A proline, paired with a glycine in a loop, is the most distinctive residue of this site on D-aminoacyl-tRNA deacylase from Shewanella sp. The design run began with an 86-residue minibinder that laid its strand 6 along a target strand leading into that loop, while its other strands covered nearby hydrophobic side chains. All structures and effects described here came from computational prediction, and real binding may differ.

Target sequence: MIALIQRVSRASVVVDNQTIGAIDKGLLVLLGVEREDNREKMEKLATKVMSYRVFSDENGKMNLNLTQAGGSLLVVSQFTLAADTGRGLRPSFSGAGTPEQALGLYEEFVAFCRAQGVTTETGQFGADMKVELVNDGPVTFNLQV

Starting binder sequence: GDDDDEIVAEVSNTLTKADGEVVEQVSRATYVLNDDGDIVLKKEKTVTPFDSEDVQPIKVGGLVFLVATPSASDAKLKQSIVLKSF

Predicted starting complex, target first:
């Protein structure tokens, strides 16, 4: 399971010229579900995202995680993160999951983050989404489990 | 489906430098669903206004994202991600 995270001062998802999800300070999470993914990998990745120390403390050092910084999550399903690029350089690469698997684990990821007390906004799975953000840094990491 | 099997994703990066200069970079990727149900990258095109002083590119699934170098501390990165199905 793949999470491409970006630290944002703001982010939003627009579908049919309407904003359907938005956050201020937090992380934009582009979530890629892979064929071999399951609930255990989803929980490990969500925990890693919320625990990743990318927010500045009072001394300007990246020592705070999302919860300590009081940030929100905007979680967007992005299957292209798991796409096979055809290079053969990733023999252990498991490929993208099916739409049903991706939807299920995406919904469970969001529910898990909310159960931890994190404000979590979403895109619309399967829609033509325009995701807009201001990367605060920029700070960008590609996380995998 | 012939043309209905293609999926297009685009990342638009707008970097505003400290002096107010705006640099734009766009990456576009086309994907197909093969007979085994795998999503495969078919095409990629990148317009990279690459400046090693300000940002470095990372590539994920055929799309280009930007990471700031230390010298780009006042830069603001604005991203737009568009996912289409045909």
């Amino acid at each position: 399971m793949i999470a491409l995270i970006q630290r944002v001062s703001r982010a939003s998802v627009v579908v049919d010229n309407q904003t359907i999800g938005a956050i201020d300070k937090g992380l934009l999470v582009l979530l890629g579900v892979e064929r071999e993914d399951n609930r255990e990998k989803m929980e490990k990745l969500a925990t890693k995202v919320m625990s990743y120390r990318v927010f500045s403390d009072e001394n300007g050092k990246m020592n705070l995680n999302l919860t300590q910084a009081g940030g929100s999550l905007l979680v967007v399903s992005q299957f292209t993160l798991a796409a096979d690029t055809g290079r053969g350089l990733r023999p252990s690469f498991s490929g993208a999951g099916t739409p049903e698997q991706a939807l299920g684990l995406y919904e469970e990821f969001v529910a898990f983050c909310r159960a931890q007390g994190v404000t979590t906004e979403t895109g619309q799975f399967g829609a033509d989404m325009k995701v807009e953000l201001v990367n605060d840094g920029p700070v960008t990491f590609n996380l995998q489990v | 489906g012939d043309d209905d099997d293609e999926i297009v994703a685009e990342v638009s990066n707008t970097l505003t430098k400290a002096d107010g200069e705006v640099v734009e970079q766009v990456s576009r990727a086309t994907y197909v669903l093969n007979d085994d149900g795998d999503i495969v990258l078919k095409k990629e095109k990148t317009v990279t206004p690459f400046d090693s002083e300000d940002v470095q590119p990372i590539k994920v699934g055929g799309l280009v994202f930007l990471v700031a170098t230390p010298s780009a501390s006042d830069a603001k990165l604005k991203q737009s991600i568009v996912l289409k199905s045909f």

Every mutation was made in the binder, and each mutant was compared with the baseline, the best design up to that point.

K78L left computed binding essentially unchanged. In binder strand 6, K78 had sat near the like charge of target R10, whereas leucine only brushed target L133 and V134. Removing a possible repulsion brought no evident benefit, and the starting design remained the baseline.

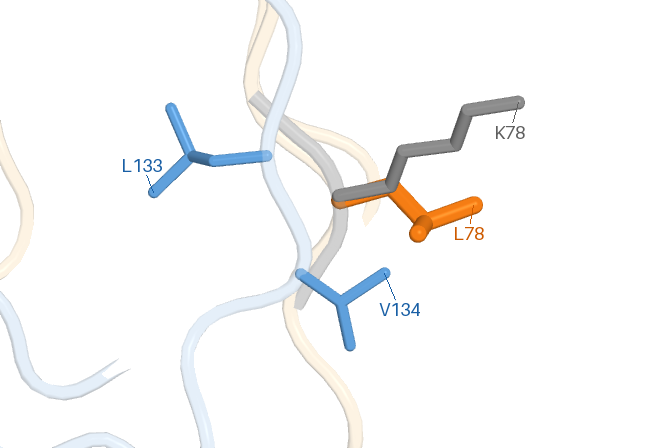
K78L beside target L133 and V134, with the old side chain gray, the new one orange and target residues blue. Here and below, any dashes link polar atoms that lie close in one sampled model; the discussion ignores those that don't recur across predictions.

With A68V, in strand 5, the modelled interaction was about as strong as before. Both side chains rested against the loop proline, target P138, so the extra methyl groups seemed to add little. Alanine stayed.

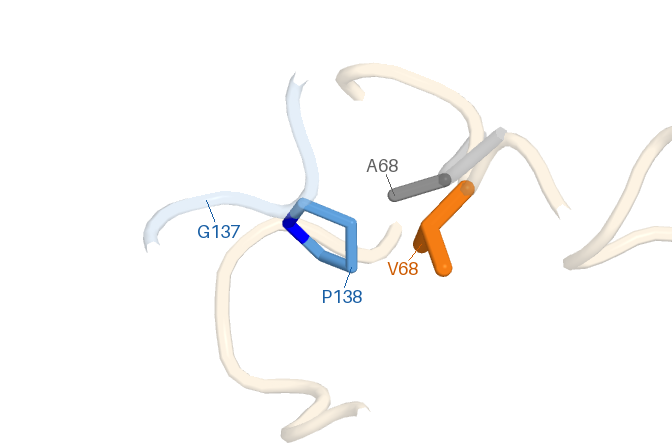
A68V near target G137 and P138.

V26T+Y31F, both in strand 2, was predicted neither to stabilize nor to destabilize the complex, and was set aside. Position 26 had no consistent target contact in either form. Phenylalanine lay against target T80 and A83 just as Y31 had, suggesting that the hydroxyl was dispensable.

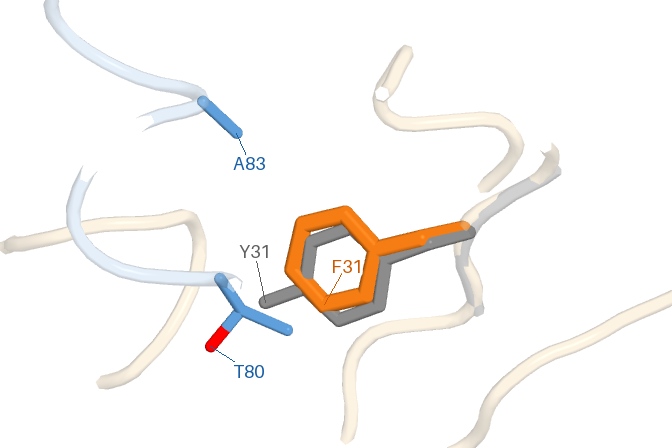
Y31F with target T80 and A83.

K84Y lowered computed binding and was rejected. In the loop after strand 6, both lysine and tyrosine only grazed target D128. Losing a positive charge near that carboxylate may have cost some attraction, although the contacts themselves showed no clear difference.

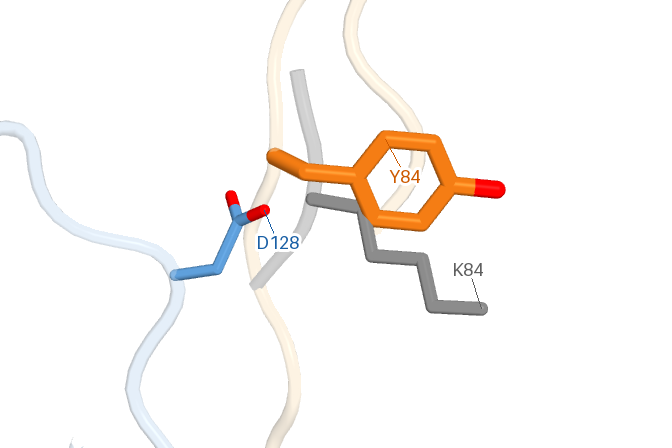
K84Y next to target D128.

A9D+D74N was predicted to stabilize the complex and became the baseline. In strand 1, A9 had hardly reached target Q78 and T80, but aspartate formed a hydrogen bond with T80. Loop position 74 made no steady contact before or after, while binder S85 gained a hydrogen bond to target D128. A carboxylate suits a threonine hydroxyl, making D9 a plausible contributor, but neither mutation was tested alone.

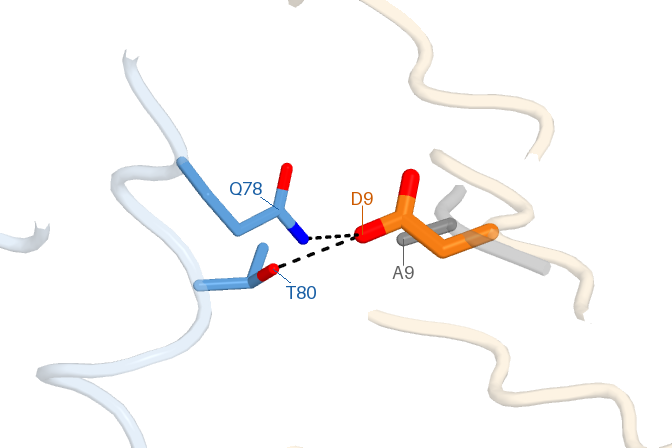
A9D with target Q78 and T80.

D38W+K76Y made no appreciable difference to the modelled interaction. In strand 3, tryptophan leaned on target F93, where D38 had only skimmed target S94. In strand 6, tyrosine kept the lysine's contact with target V134 and added a hydrogen bond to target R10, while binder K78 lost its packing on V134. The new contacts gave no net advantage, and the pair was dropped.

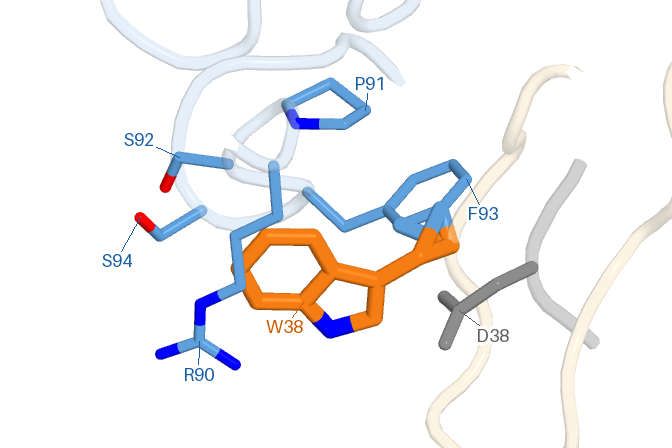
D38W beside the target stretch from R90 to S94, including F93.

Computed binding went down with K78Y. The lysine, near target R10 and against target V134, gave way to a tyrosine hydrogen-bonded to target E132. Farther along, binder S85 exchanged its hydrogen bonds to target D128 for a backbone bond with target A127, and binder F86 met target F125. Since leucine had been tolerated here, the ring may have shifted the end of the chain unfavorably. K78 was retained.

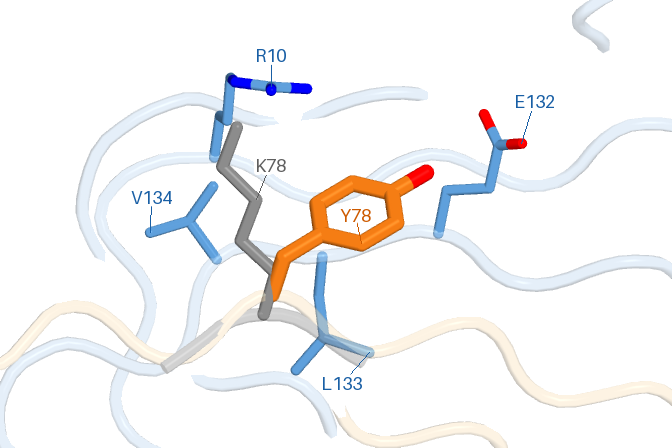
K78Y among target R10, E132, L133 and V134.

V60L+F65W weakened the modelled interaction and was discarded. In strand 4, leucine kept the valine's contacts with target L4 and N142 and also reached target L81. In strand 5, tryptophan covered target L4 and L30, as phenylalanine had. Enlarging both side chains perhaps overfilled this hydrophobic patch, though either could have been responsible.

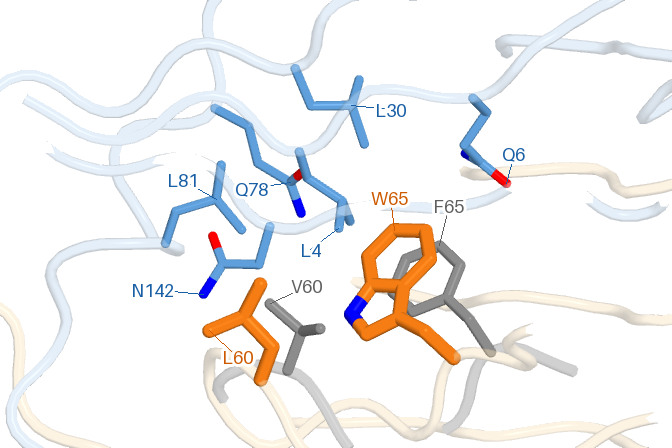
V60L+F65W with target L4, Q6, L30, Q78, L81 and N142.

L83K was predicted to destabilize the complex, so leucine stayed. In strand 6, L83 had packed against target Q78 and M129 and paired its backbone with M129. Lysine preserved all this, reached target V76, and hydrogen-bonded to target Q78 and the backbone of S77. Those bonds probably failed to repay the cost of taking a charged group out of water. Contacts from binder V60 to target L4 and binder S85 to target D128 also suffered.

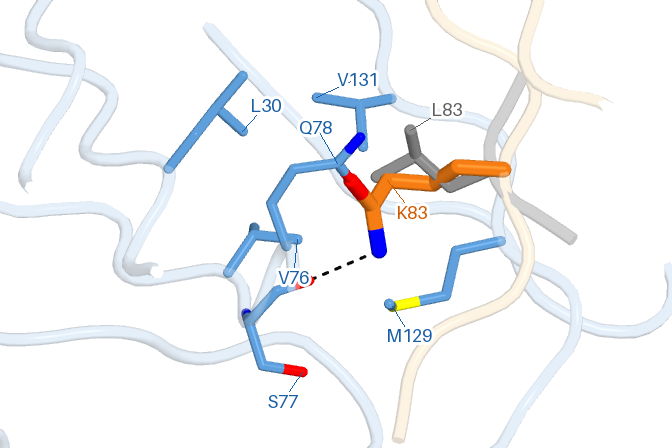
L83K among target L30, V76, S77, Q78, M129 and V131.

For K78N, computed binding held level and the baseline stood. Asparagine removed the like charge near target R10 but made only glancing contact with target L133 and V134, and binder S85 lost a hydrogen bond to target D128. As with leucine, neutralizing this position was not enough to help.

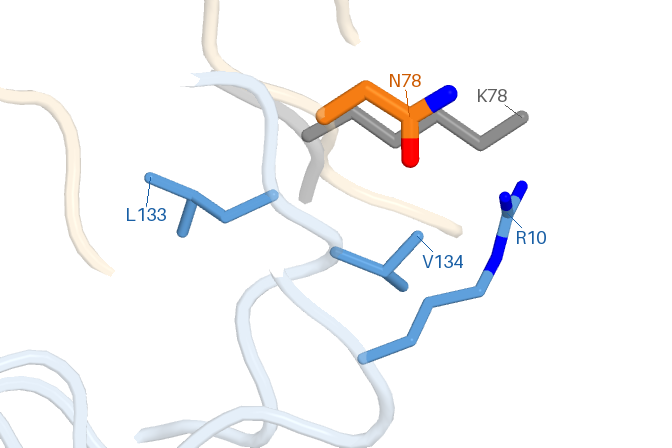
K78N near target R10, L133 and V134.

The modelled interaction grew stronger with V67K, which was carried into the baseline. In strand 5, valine had packed against target T140, whereas lysine scarcely touched T140 or P138. Binder I81 gained packing on target V131, but binder V60 lost contact with target L4 and N142, and binder K78 with target V134. These contacts offered no clear explanation for the gain.

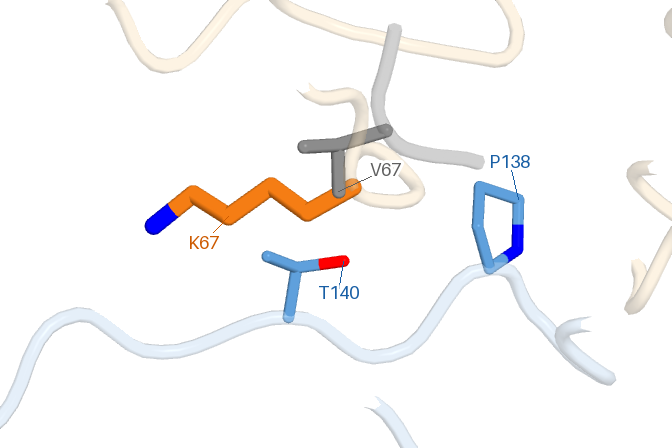
V67K beside target P138 and T140.

D38S had no clear effect on computed binding and was not kept. In this baseline D38 formed a salt bridge with target R35, which serine barely reached. A bridge from binder K84 to target D128 also vanished, while binder V60 regained target L4. Salt bridges at an interface's edge compete with water, which may be why these counted for little.

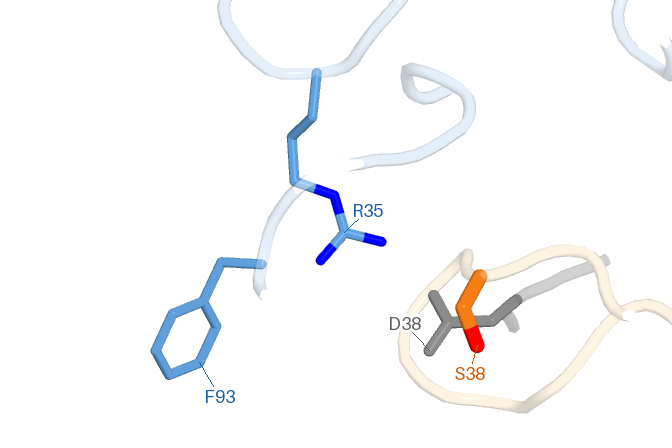
D38S with target R35 and F93.

D9Y+I39M was predicted to destabilize the complex and went no further. D9 had hydrogen-bonded to target Q78 and T80, and tyrosine replaced those bonds with packing on target F79 and T80. In strand 3, methionine lay against F79 as isoleucine had. Binder I81 and K84 also lost contacts with target V131 and D128, respectively. The missing polar bonds were a likely cost, but the flexible methionine could have shared the blame.

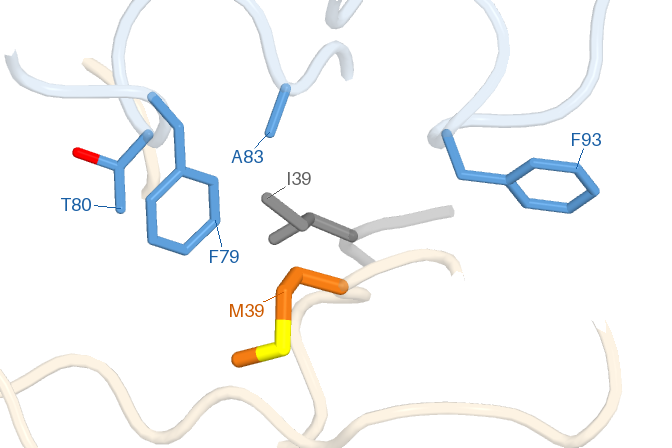
I39M with target F79, T80, A83 and F93.

K76M left the modelled interaction much as it was. The lysine had formed a salt bridge with target D136, while methionine merely brushed target V134. That bridge thus appeared expendable, but nothing was gained and K76 remained.

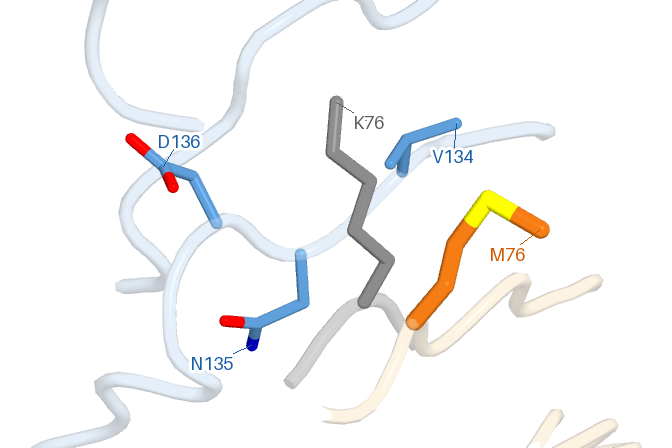
K76M near target V134, N135 and D136.

With I58L+F65L, computed binding fell sharply, and the baseline was kept. Position 58, in strand 4, still rested on target T140, but leucine at 65 touched only target L4, where phenylalanine had also reached L30. Binder I81, K84 and S85 lost contacts too, although binder V60 and G37 gained some. An underfilled hydrophobic patch was a reasonable explanation, though F65L was not tested alone.

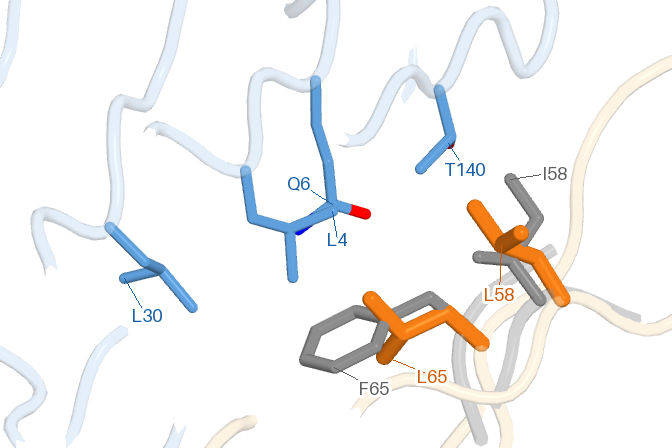
I58L+F65L with target L4, Q6, L30 and T140.

A75L raised computed binding and joined the baseline. In the loop before strand 6, alanine had only grazed target N135, G137 and P138. With leucine, the binder backbone hydrogen-bonded to that of target G137. Binder K78 also moved away from target R10, and binder I81 lost packing on target L133. Because the new bond involved only backbone atoms, leucine may have helped indirectly by positioning the loop.

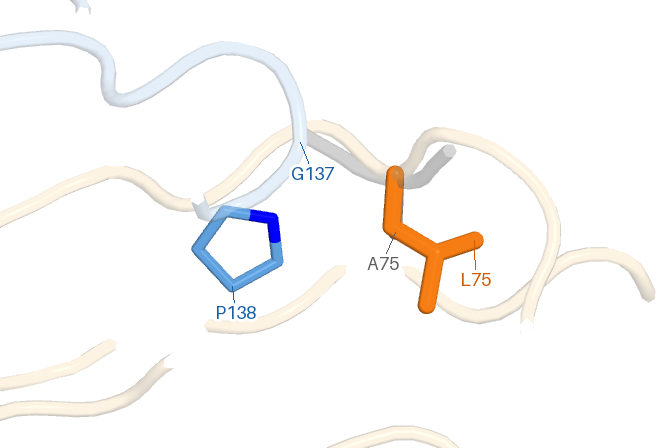
A75L beside target G137 and P138.

I81D was predicted to destabilize the complex severely and was rejected. In the middle of strand 6, aspartate kept the backbone hydrogen bond to target V131 but lost the isoleucine's packing on that residue. The bond between binder L75 and target G137 disappeared as well. Placing a carboxylate among hydrophobic side chains probably carried a heavy desolvation cost that backbone pairing could not offset.

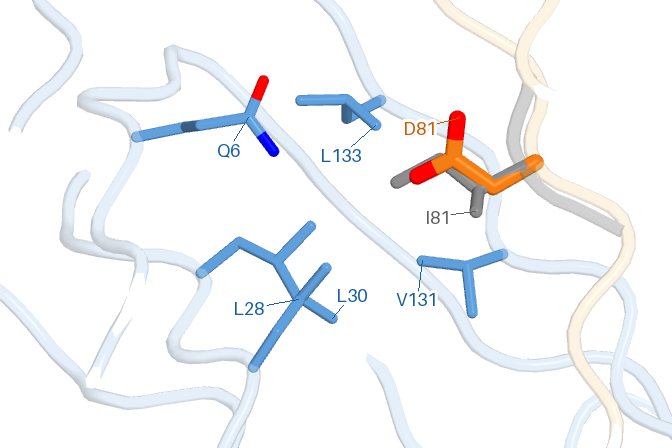
I81D among target Q6, L28, L30, V131 and L133.

Computed binding barely moved with K67H, so lysine stayed. Histidine made fuller contact than lysine had, packing on target V139 and F141 and hydrogen-bonding to the backbone of target T140. Meanwhile, binder I58 lost target T140 and binder L75 traded its bond with target G137 for packing on P138. The gains and losses may have cancelled.

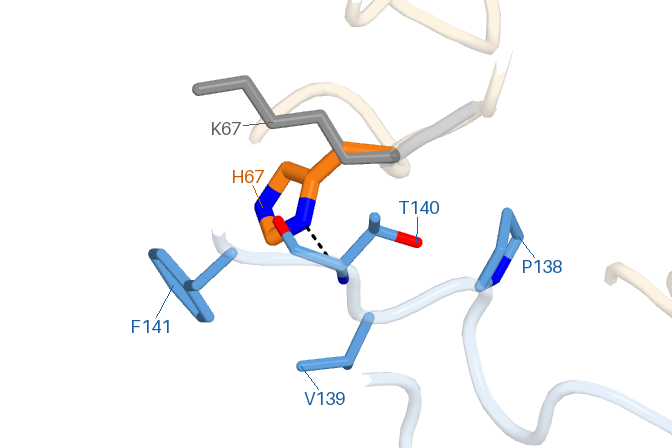
K67H with target P138, V139, T140 and F141.

A68D+L75F made the modelled interaction weaker and was not adopted. Position 68 kept its packing and backbone bond with target P138, and position 75 kept its backbone bond with target G137. The contacts therefore did not explain the decline. A charge against the proline ring or excess bulk in the loop could each have contributed.

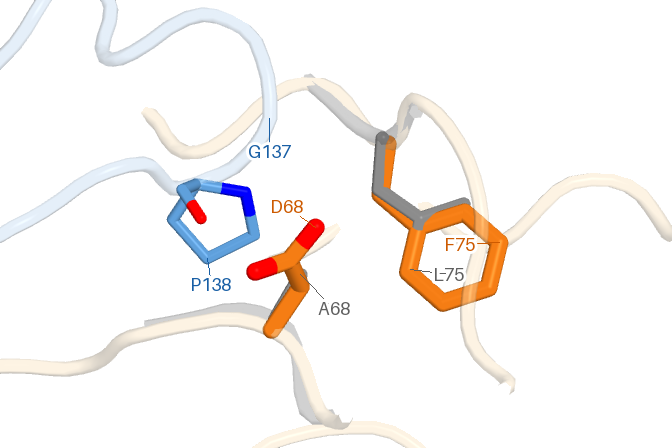
A68D+L75F beside target G137 and P138.

The best design overall carried A9D+V67K+D74N+A75L. Its computed binding was far above that of the starting design, and its interface was predicted with confidence.

Final binder sequence: GDDDDEIVDEVSNTLTKADGEVVEQVSRATYVLNDDGDIVLKKEKTVTPFDSEDVQPIKVGGLVFLKATPSASNLKLKQSIVLKSF

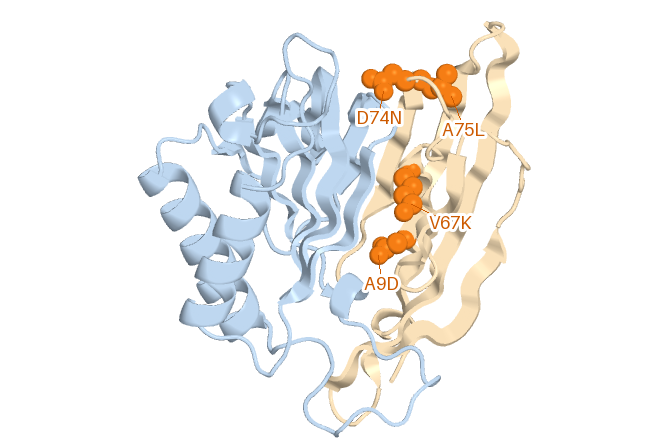
The final complex, with the target pale blue, the binder pale orange and side chains that differ from the start as orange spheres.

Taken together, the predictions favored a binder built on backbone pairing, with binder L77, Q79, I81 and L83 matched to target N135, L133, V131 and M129, and binder L75 extending the pairing to target G137. Positions 81 and 83 called for hydrophobic side chains, since charge was penalized at both, especially at 81. Phenylalanine at binder 65 suited target L4 and L30, as mutants that included a larger or smaller residue there fared worse. Binder Y31 and I39 supplied further packing around target F79, T80 and A83.

Around that core, the predictions favored aspartate at binder 9 facing target T80 (introduced together with N74), lysine or histidine over valine at 67, a small nonpolar residue at 68 against target P138, and lysine over tyrosine at 84 near target D128. Binder positions 38, 76 and 78 were largely permissive, apart from tyrosine at 78. The main things to avoid were charges in the hydrophobic core, resizing its well-fitted side chains, and assuming that added contacts would bring stronger predicted binding.